# Mutating an antibody against a halobacterial zinc finger protein

The target is a small CPxCG-related zinc finger protein from Halobacteria: MRCPNCGAPTVVFTIPEAVLDAMPETRPGAALCTRCLTVTPVDEPPDETPDWTAVHETFPTDDEAAATVGALLALVDSLALYRSEIEEIARHAESLGVDVMLVLDRLAADDGVDPHFDIDRRRAQLEQLLE

The starting binder is an antibody Fv: VH: QVQLVQSGAEVKKPGASVKVSCKASGYTFTNNIINWMRQAPGQGLEWMGWIYTFNGKKTYADKFQGRVTFTLDTSISTAYMELSRLRSDDTAVYYCARARHTGGPGYFDYWGQGTLVTVSS VL: DVVMTQSPLSLPVTLGQPASISCRSSQSPLQSFVKVVVHWYLQKPGQSPQLLIYLNSNRASGVPDRFSGSGSGTDFTLKISRVEAEDVGVYYCMQVFLGRFTFGQGTKLEIK

Here is the predicted structure of the unmutated complex.
């Protein structure tokens, strides 16, 4: 599946049950763009665990952890709209052992990633939210 | 106080280029996005694109792709818009505006005064 | 490819009367997890546009409380409870989708 924003390959995944209620739209899956990090809904995600290293070499490899970060990336540019939902998803990722700030820093530093949003600013705002 | 001050009016012939400047003051220039808009006489606002002042990442509206170039001089807190191969229908007031990055869809809280570009033979 | 459609395009109003401007987005809800939000700008005669309402309903600094914004889904409304002479100008709605900004056509508010 190709990204509707930039045309790069996407990682298609199932949204974890644990965060489904936090998503503004209840959809079974999503596609995360490996270049611009755009996240779009998918109605029939495959059953198989995707190759999360297609996003970044050090992306979380546990499927629920990685998919939770994918759900976070769907909303983080809209922090003023979805503050409580973003906090819930980010804290779930932390409960699974993910260092969310480090993941965002690594995405920001990779020349192969060209986010559609100001990832450094959103990272700083998210850090303040989670304190 | 936040200000965006644009360069003065210009008269150009078809086929020429124009470069409009937008100098920012009263805030940290490199933490924002500069957007460019235009407005033809008697017409509505048209978005041309944006440039992220931190790293120069830019997006052009499809209509202007290939004719418009955004650049920065961060040492003087200034953004530039250059439009090439001018046509008579490029006659418009050109605006720069600051987009806030407050954790939501962007909006323009401060606008420059506008720069009239007239393209006539 | 988002289109923002404003109605009406021309709005003559008697001083002291209410005014209402609508804006509709062509964005499909199937394309995003994020809801549509709009911002409103006022361009007074001879001036640059100025922010009036952001994120559907928040008034910008210095905007009187007679201005209010509302809406959900793809339909949004700007209301002025009591029009004053200083409210004359062109009102624009705007949204962003996938990093691209789209303005409505504008609504020219005039005093009858």
């Amino acid at each position: 599946m190709r990204c509707p924003n930039c045309g790069a390959p996407t990682v298609v995944f199932t949204i974890p049950e644990a965060v489904l209620d936090a998503m503004p739209e209840t959809r079974p899956g999503a596609a995360l763009c490996t270049r611009c990090l755009t996240v779009t809904p998918v109605d029939e995600p495959p059953d198989e665990t995707p190759d999360w290293t297609a996003v970044h070499e050090t992306f979380p490899t546990d499927d629920e952890a990685a998919a939770t970060v994918g759900a976070l990336l769907a909303l983080v540019d809209s922090l003023a709209l979805y503050r409580s939902e973003i906090e819930e998803i980010a804290r779930h990722a932390e409960s699974l052992g993910v260092d969310v700030m480090l993941v965002l820093d690594r995405l920001a530093a990779d020349d192969g990633v060209d986010p559609h949003f100001d990832i450094d600013r959103r990272r700083a705002q998210l850090e303040q939210l989670l304190e | 106080q936040v200000q965006l001050v644009q360069s003065g009016a210009e008269v150009k012939k078809p086929g020429a280029s124009v470069k409009v400047s937008c100098k920012a003051s009263g805030y940290t220039f490199t933490n924002n996005i500069i957007n460019w808009m235009r407005q033809a006489p008697g017409q509505g606002l048209e978005w041309m694109g944006w440039i992220y002042t931190f790293n120069g990442k830019k997006t052009y509206a499809d209509k202007f792709q290939g004719r418009v170039t955004f650049t920065l001089d961060t040492s003087i807190s200034t953004a530039y818009m250059e439009l090439s191969r001018l046509r008579s229908d490029d006659t418009a007031v050109y605006y720069c505006a600051r987009a806030r990055h407050t954790g939501g869809p962007g909006y323009f809280d401060y606008w420059g005064q506008g720069t009239l570009v007239t393209v006539s033979s | 490819d988002v289109v923002m459609t404003q109605s009406p395009l021309s709005l003559p109003v008697t001083l002291g009367q209410p005014a209402s401007i609508s804006c509709r987005s062509s964005q499909s809800p199937l394309q995003s997890f994020v809801k549509v939000v709009v911002h409103w700008y006022l361009q007074k005669p001879g001036q640059s546009p100025q922010l009036l309402i952001y994120l559907n309903s928040n008034r910008a600094s210095g905007v009187p409380d007679r201005f209010s914004g509302s809406g959900s889904g793809t339909d949004f409304t700007l209301k002025i409870s009591r029009v004053e002479a200083e409210d004359v100008g062109v009102y624009y709605c705007m949204q962003v989708f996938l990093g691209r900004f789209t303005f409505g056509q504008g609504t020219k508010l005039e005093i009858k």

Residues are numbered sequentially along each chain, not by an antibody scheme. At the site, CDR-H3 runs along target residues D77 to L81, and CDR-L1 meets S78, L81 and Y82. Light-chain F33 sits in a largely hydrophobic pocket that includes target I15, M23, V39 and P41. The heavy chain also faces a charged stretch carrying target D114, D118, R121 and R122.

All structures and outcomes here are model predictions, and experiments might show otherwise. Each step is compared with the incumbent, the best design so far.

1. What happens with heavy-chain G103→R and light-chain V37→M? Result: predicted affinity falls, and the starting design stays. The glycine, in CDR-H3, makes backbone hydrogen bonds with target L79 and A80, while the valine, in CDR-L1, rests against target L81. Longer side chains may crowd this close approach, but the variant cannot be placed reliably, and neither mutation can be blamed alone.

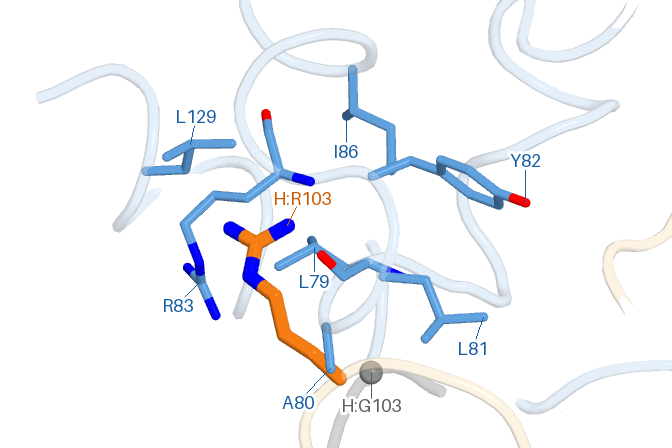
Heavy-chain G103→R, overlaid on the earlier design's pose, with the old residue gray, the new one orange and target residues, including L79 to R83, blue. The close-ups each come from a single predicted structure, whose polar contacts are dashed; the description keeps to bonds found in a majority of the models.

2. What does heavy-chain G104→Y do? Result: predicted affinity rises, making this the incumbent. The CDR-H3 glycine's backbone hydrogen bond with target D77 gives way to tyrosine packing against target S78 and L81. Covering the leucine with a ring plausibly outweighs the lost bond.

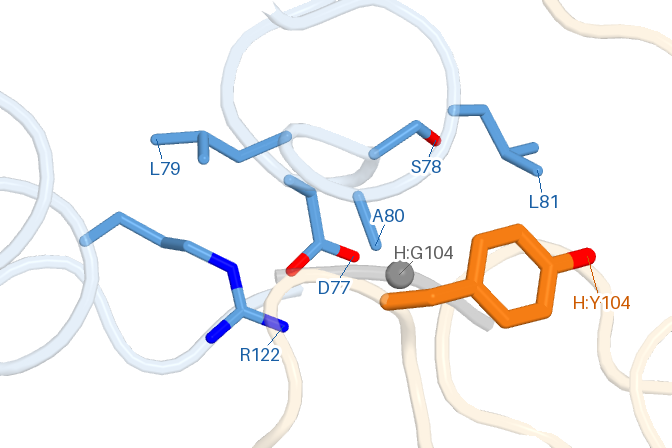
Heavy-chain G104→Y beside target D77, S78 and L81.

3. How do heavy-chain F54→Y and R100→D fare together? Result: predicted affinity rises, and both are kept. Neither position, in CDR-H2 and CDR-H3 respectively, holds a consistent target contact before or after. Elsewhere, light-chain L55 gains contact with target L81, and heavy-chain Y104 leaves target S78. The contacts do not explain the gain, though a more negative CDR-H3 might suit the target's arginines.

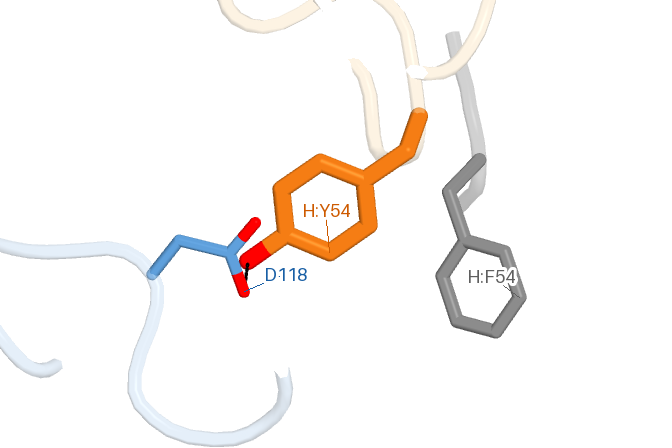
Heavy-chain F54→Y with target D118.

4. What about heavy-chain Y104→M? Result: predicted affinity falls sharply, so tyrosine stays. Methionine lies against target A80, whereas tyrosine covers L81. A flexible chain on a small alanine is probably a poor substitute for a ring on a leucine.

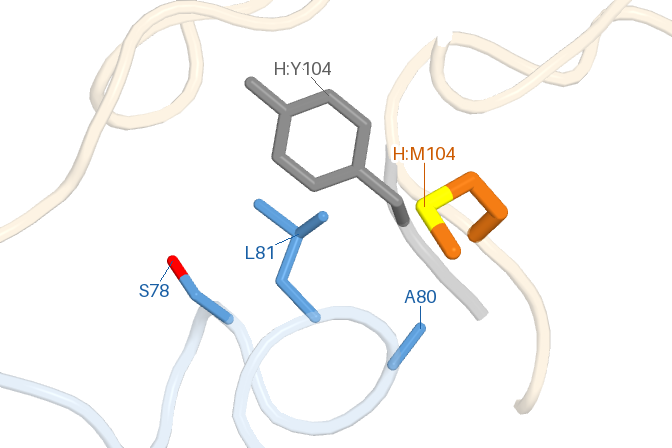
Heavy-chain Y104→M near target S78, A80 and L81.

5. How does light-chain L98→T compare? Result: predicted affinity falls, and the incumbent holds. This CDR-L3 residue trades packing on target T38 for packing and a hydrogen bond with target N5. Heavy-chain Y104 regains target S78, while light-chain L55 loses target L81. These exchanges offer no clear cause, but they show that an added hydrogen bond need not improve a design.

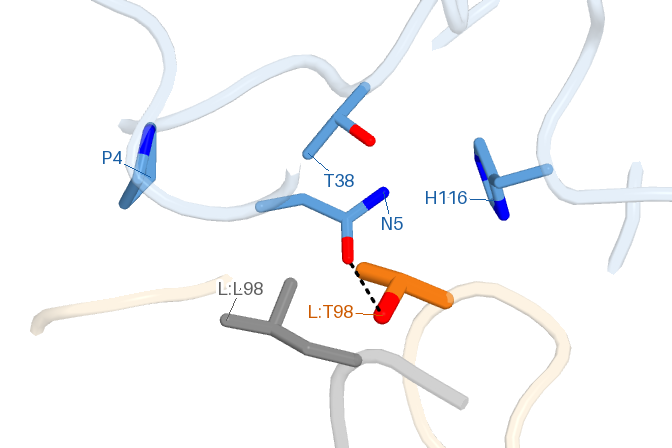
Light-chain L98→T among target N5, T38 and H116.

6. What follows from light-chain L30→S and F33→Y, both in CDR-L1? Result: predicted affinity falls, and neither is kept. Position 30 loses its backbone hydrogen bond to target R27. The tyrosine stays in the pocket and bonds to the backbone of target G29, but gives up the phenylalanine's contacts with target A30, V39 and T40. Heavy-chain Y104 again picks up target S78. The tyrosine's hydroxyl may shift the ring in the pocket, although either mutation could be responsible.

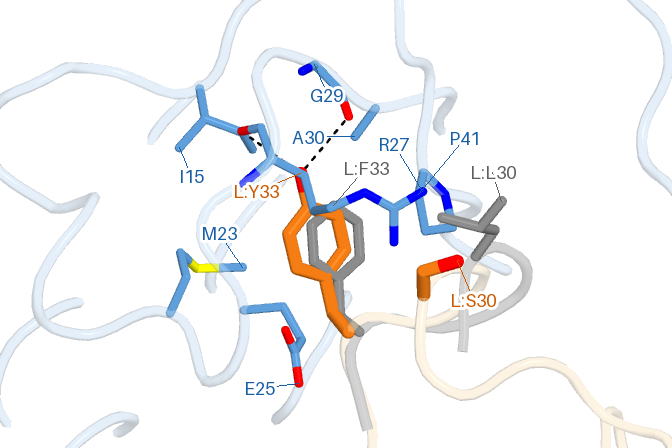
Light-chain L30→S and F33→Y with target I15, M23, R27, G29 and P41.

7. Where does heavy-chain Y104→I lead? Result: a steep fall in predicted affinity leaves the incumbent in place. Like methionine, isoleucine contacts target A80 instead of L81. Heavy-chain I33 gains packing on target D118, and heavy-chain H101 a backbone hydrogen bond to target R121, without making up the difference. Hydrophobicity alone seems insufficient to replace the ring.

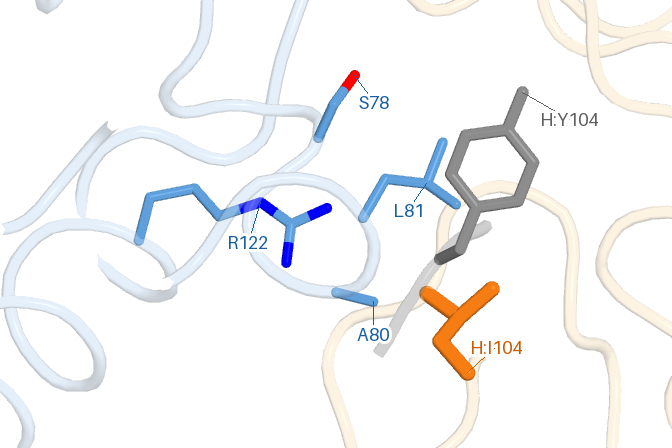
Heavy-chain Y104→I near target S78, A80 and L81.

8. What comes of heavy-chain Y104→G with G106→D? Result: predicted affinity rises sharply, and the pair enters the incumbent. Position 106 in CDR-H3, previously without a stable contact, now forms salt bridges with target R121 and R122. The restored glycine bonds backbone to backbone with target A80, and heavy-chain P105 replaces light-chain L55 against target L81. Pairing a carboxylate with neighbouring arginines is a likely benefit, and glycine may let the loop settle accordingly, but this step does not separate the two.

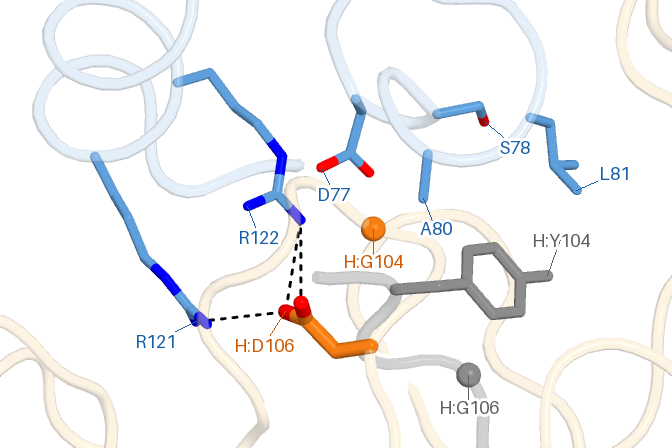
Heavy-chain Y104→G and G106→D with target A80, L81, R121 and R122.

9. How do heavy-chain G104→R and D106→E perform? Result: predicted affinity falls, so both are dropped. Arginine packs against target D77 and S78 and forms a salt bridge with D77, replacing the backbone bond to A80. Glutamate loses the bridges to target R121 and R122 and only grazes L81. Heavy-chain P105 also loses target S78, and light-chain K35 loses target L81. Keeping the negative charge is apparently not enough: side-chain length or loop shape may matter too.

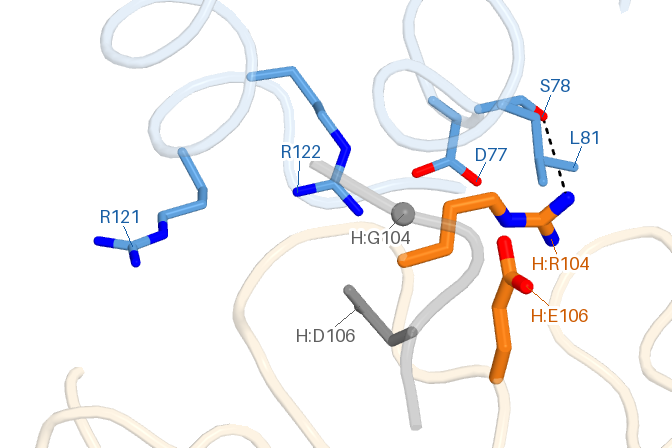
Heavy-chain G104→R and D106→E with target D77, S78, R121 and R122.

10. What is the effect of heavy-chain G104→E? Result: predicted affinity falls a long way, and glycine stays. Glutamate merely brushes target A80 and R83, and the backbone bond to A80 disappears. Its neighbours suffer too: heavy-chain G103 loses its bond to target L79, heavy-chain P105 its packing on target S78, and heavy-chain D106 its bridge to target R122. Although heavy-chain H101 gains a backbone bond to target R121, the pattern suggests a displaced loop.

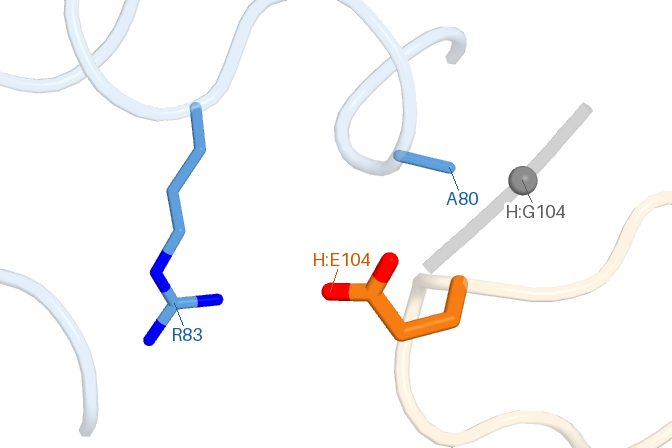
Heavy-chain G104→E near target A80 and R83, with the old binder overlaid on the new pose.

11. What does light-chain F33→S change? Result: predicted affinity falls steeply, and phenylalanine is retained. Its ring contacts target I15, M23, R27, A30, V39, P41 and A74. A small, polar serine would presumably leave that pocket unfilled, though the variant's modelled position is too uncertain to show this.

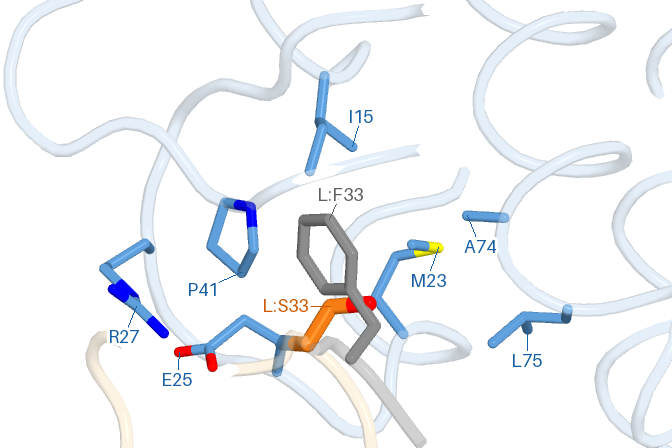
Light-chain F33→S with target I15, M23, R27, P41 and A74.

12. How does heavy-chain H101→D turn out? Result: predicted affinity rises, giving a new incumbent. The CDR-H3 histidine makes a backbone hydrogen bond to target Q125. Aspartate also bonds to that glutamine and adds a salt bridge with target R121, consistent with this basic patch favoring acidic partners.

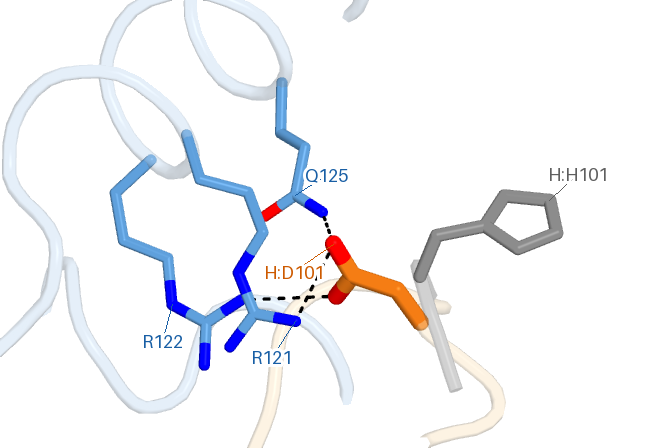
Heavy-chain H101→D beside target R121, R122 and Q125.

13. And heavy-chain Y52→S? Result: predicted affinity rises, and serine is carried forward. The CDR-H2 tyrosine leans on target D118 and R121, whereas serine hydrogen-bonds to D118. A short hydroxyl side chain may suit that carboxylate better than a bulky ring does.

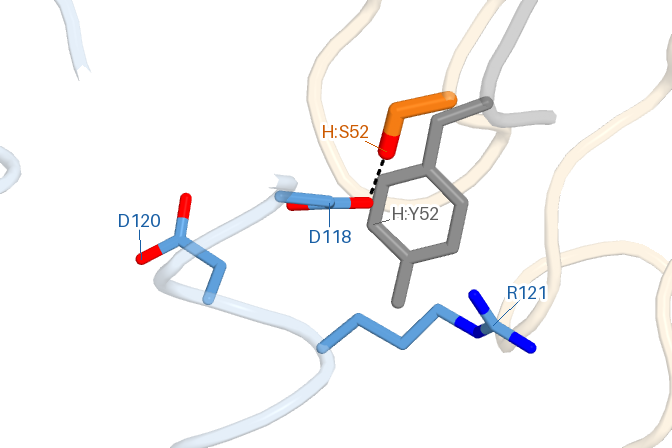
Heavy-chain Y52→S beside target D118, D120 and R121.

14. What happens with light-chain L98→N? Result: predicted affinity is about level, so the incumbent stands. Leucine now touches target N5, T38 and H116, while asparagine keeps only N5. The extra packing seems to count for little, and the contacts do not explain why asparagine is tolerated when threonine, in an earlier design, is not.

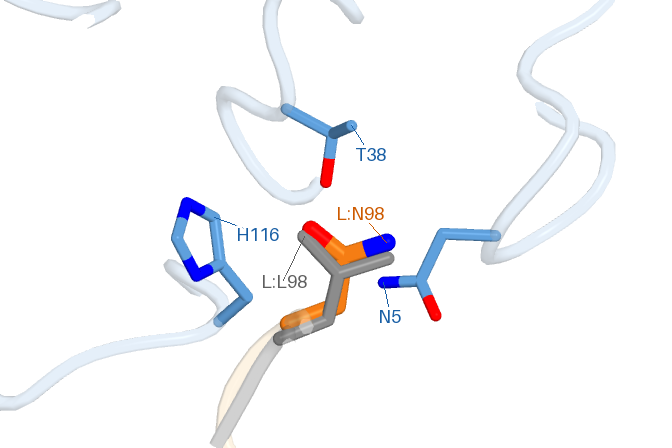
Light-chain L98→N among target N5, T38 and H116.

15. What do heavy-chain W50→R and D101→W do together? Result: predicted affinity falls, and both are set aside. In CDR-H2, tryptophan's packing on target D118 becomes a glancing arginine contact with target H116 to D118. At position 101, the aspartate only skims target R121 and Q125 in this incumbent, while tryptophan packs against both and A124. The pair makes the binder more positive near the target's arginines, which may outweigh the new packing, but neither mutation is tested alone.

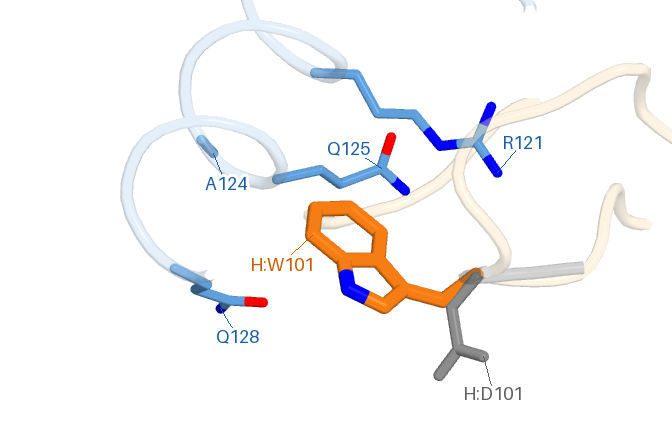
Heavy-chain D101→W beside target R121, A124 and Q125.

The best design overall comes from step 13: VH: QVQLVQSGAEVKKPGASVKVSCKASGYTFTNNIINWMRQAPGQGLEWMGWISTYNGKKTYADKFQGRVTFTLDTSISTAYMELSRLRSDDTAVYYCARADDTGGPDYFDYWGQGTLVTVSS VL: DVVMTQSPLSLPVTLGQPASISCRSSQSPLQSFVKVVVHWYLQKPGQSPQLLIYLNSNRASGVPDRFSGSGSGTDFTLKISRVEAEDVGVYYCMQVFLGRFTFGQGTKLEIK

It carries heavy-chain Y52→S, F54→Y, R100→D, H101→D and G106→D, with position 104 back at glycine and the light chain unchanged. Its predicted affinity is far above the start's, and its interface is modelled with confidence.

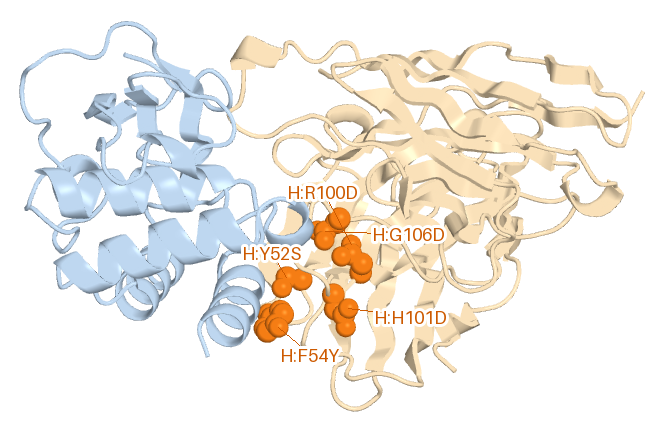
The final complex, with the target pale blue, the binder pale orange and side chains that differ from the start as orange spheres.

What does this target want from a binder? The predictions favor an acidic CDR-H3 facing target R121 and R122, with heavy-chain D106 forming the salt bridges and aspartates at 100 and 101 nearby. In that setting, heavy-chain G103 and G104 bond to the backbone of target L79 and A80, while heavy-chain P105 and light-chain V34, K35 and V37 cover target S78, L81 and Y82. The hydrophobic pocket is best served by phenylalanine at light-chain 33.

In CDR-H2, the predictions favor a small hydrogen-bonding residue at heavy-chain 52, joining heavy-chain W50 and N55 around target D118. In the final model, heavy-chain Y54 lies against target D120, R121 and A124, and heavy-chain K57 pairs with target D114.

The predictions argue against serine at light-chain 33, threonine at light-chain 98, and methionine, isoleucine or glutamate at heavy-chain 104. Every variant that adds an arginine to the heavy-chain loops also fares worse, though each carries a second mutation.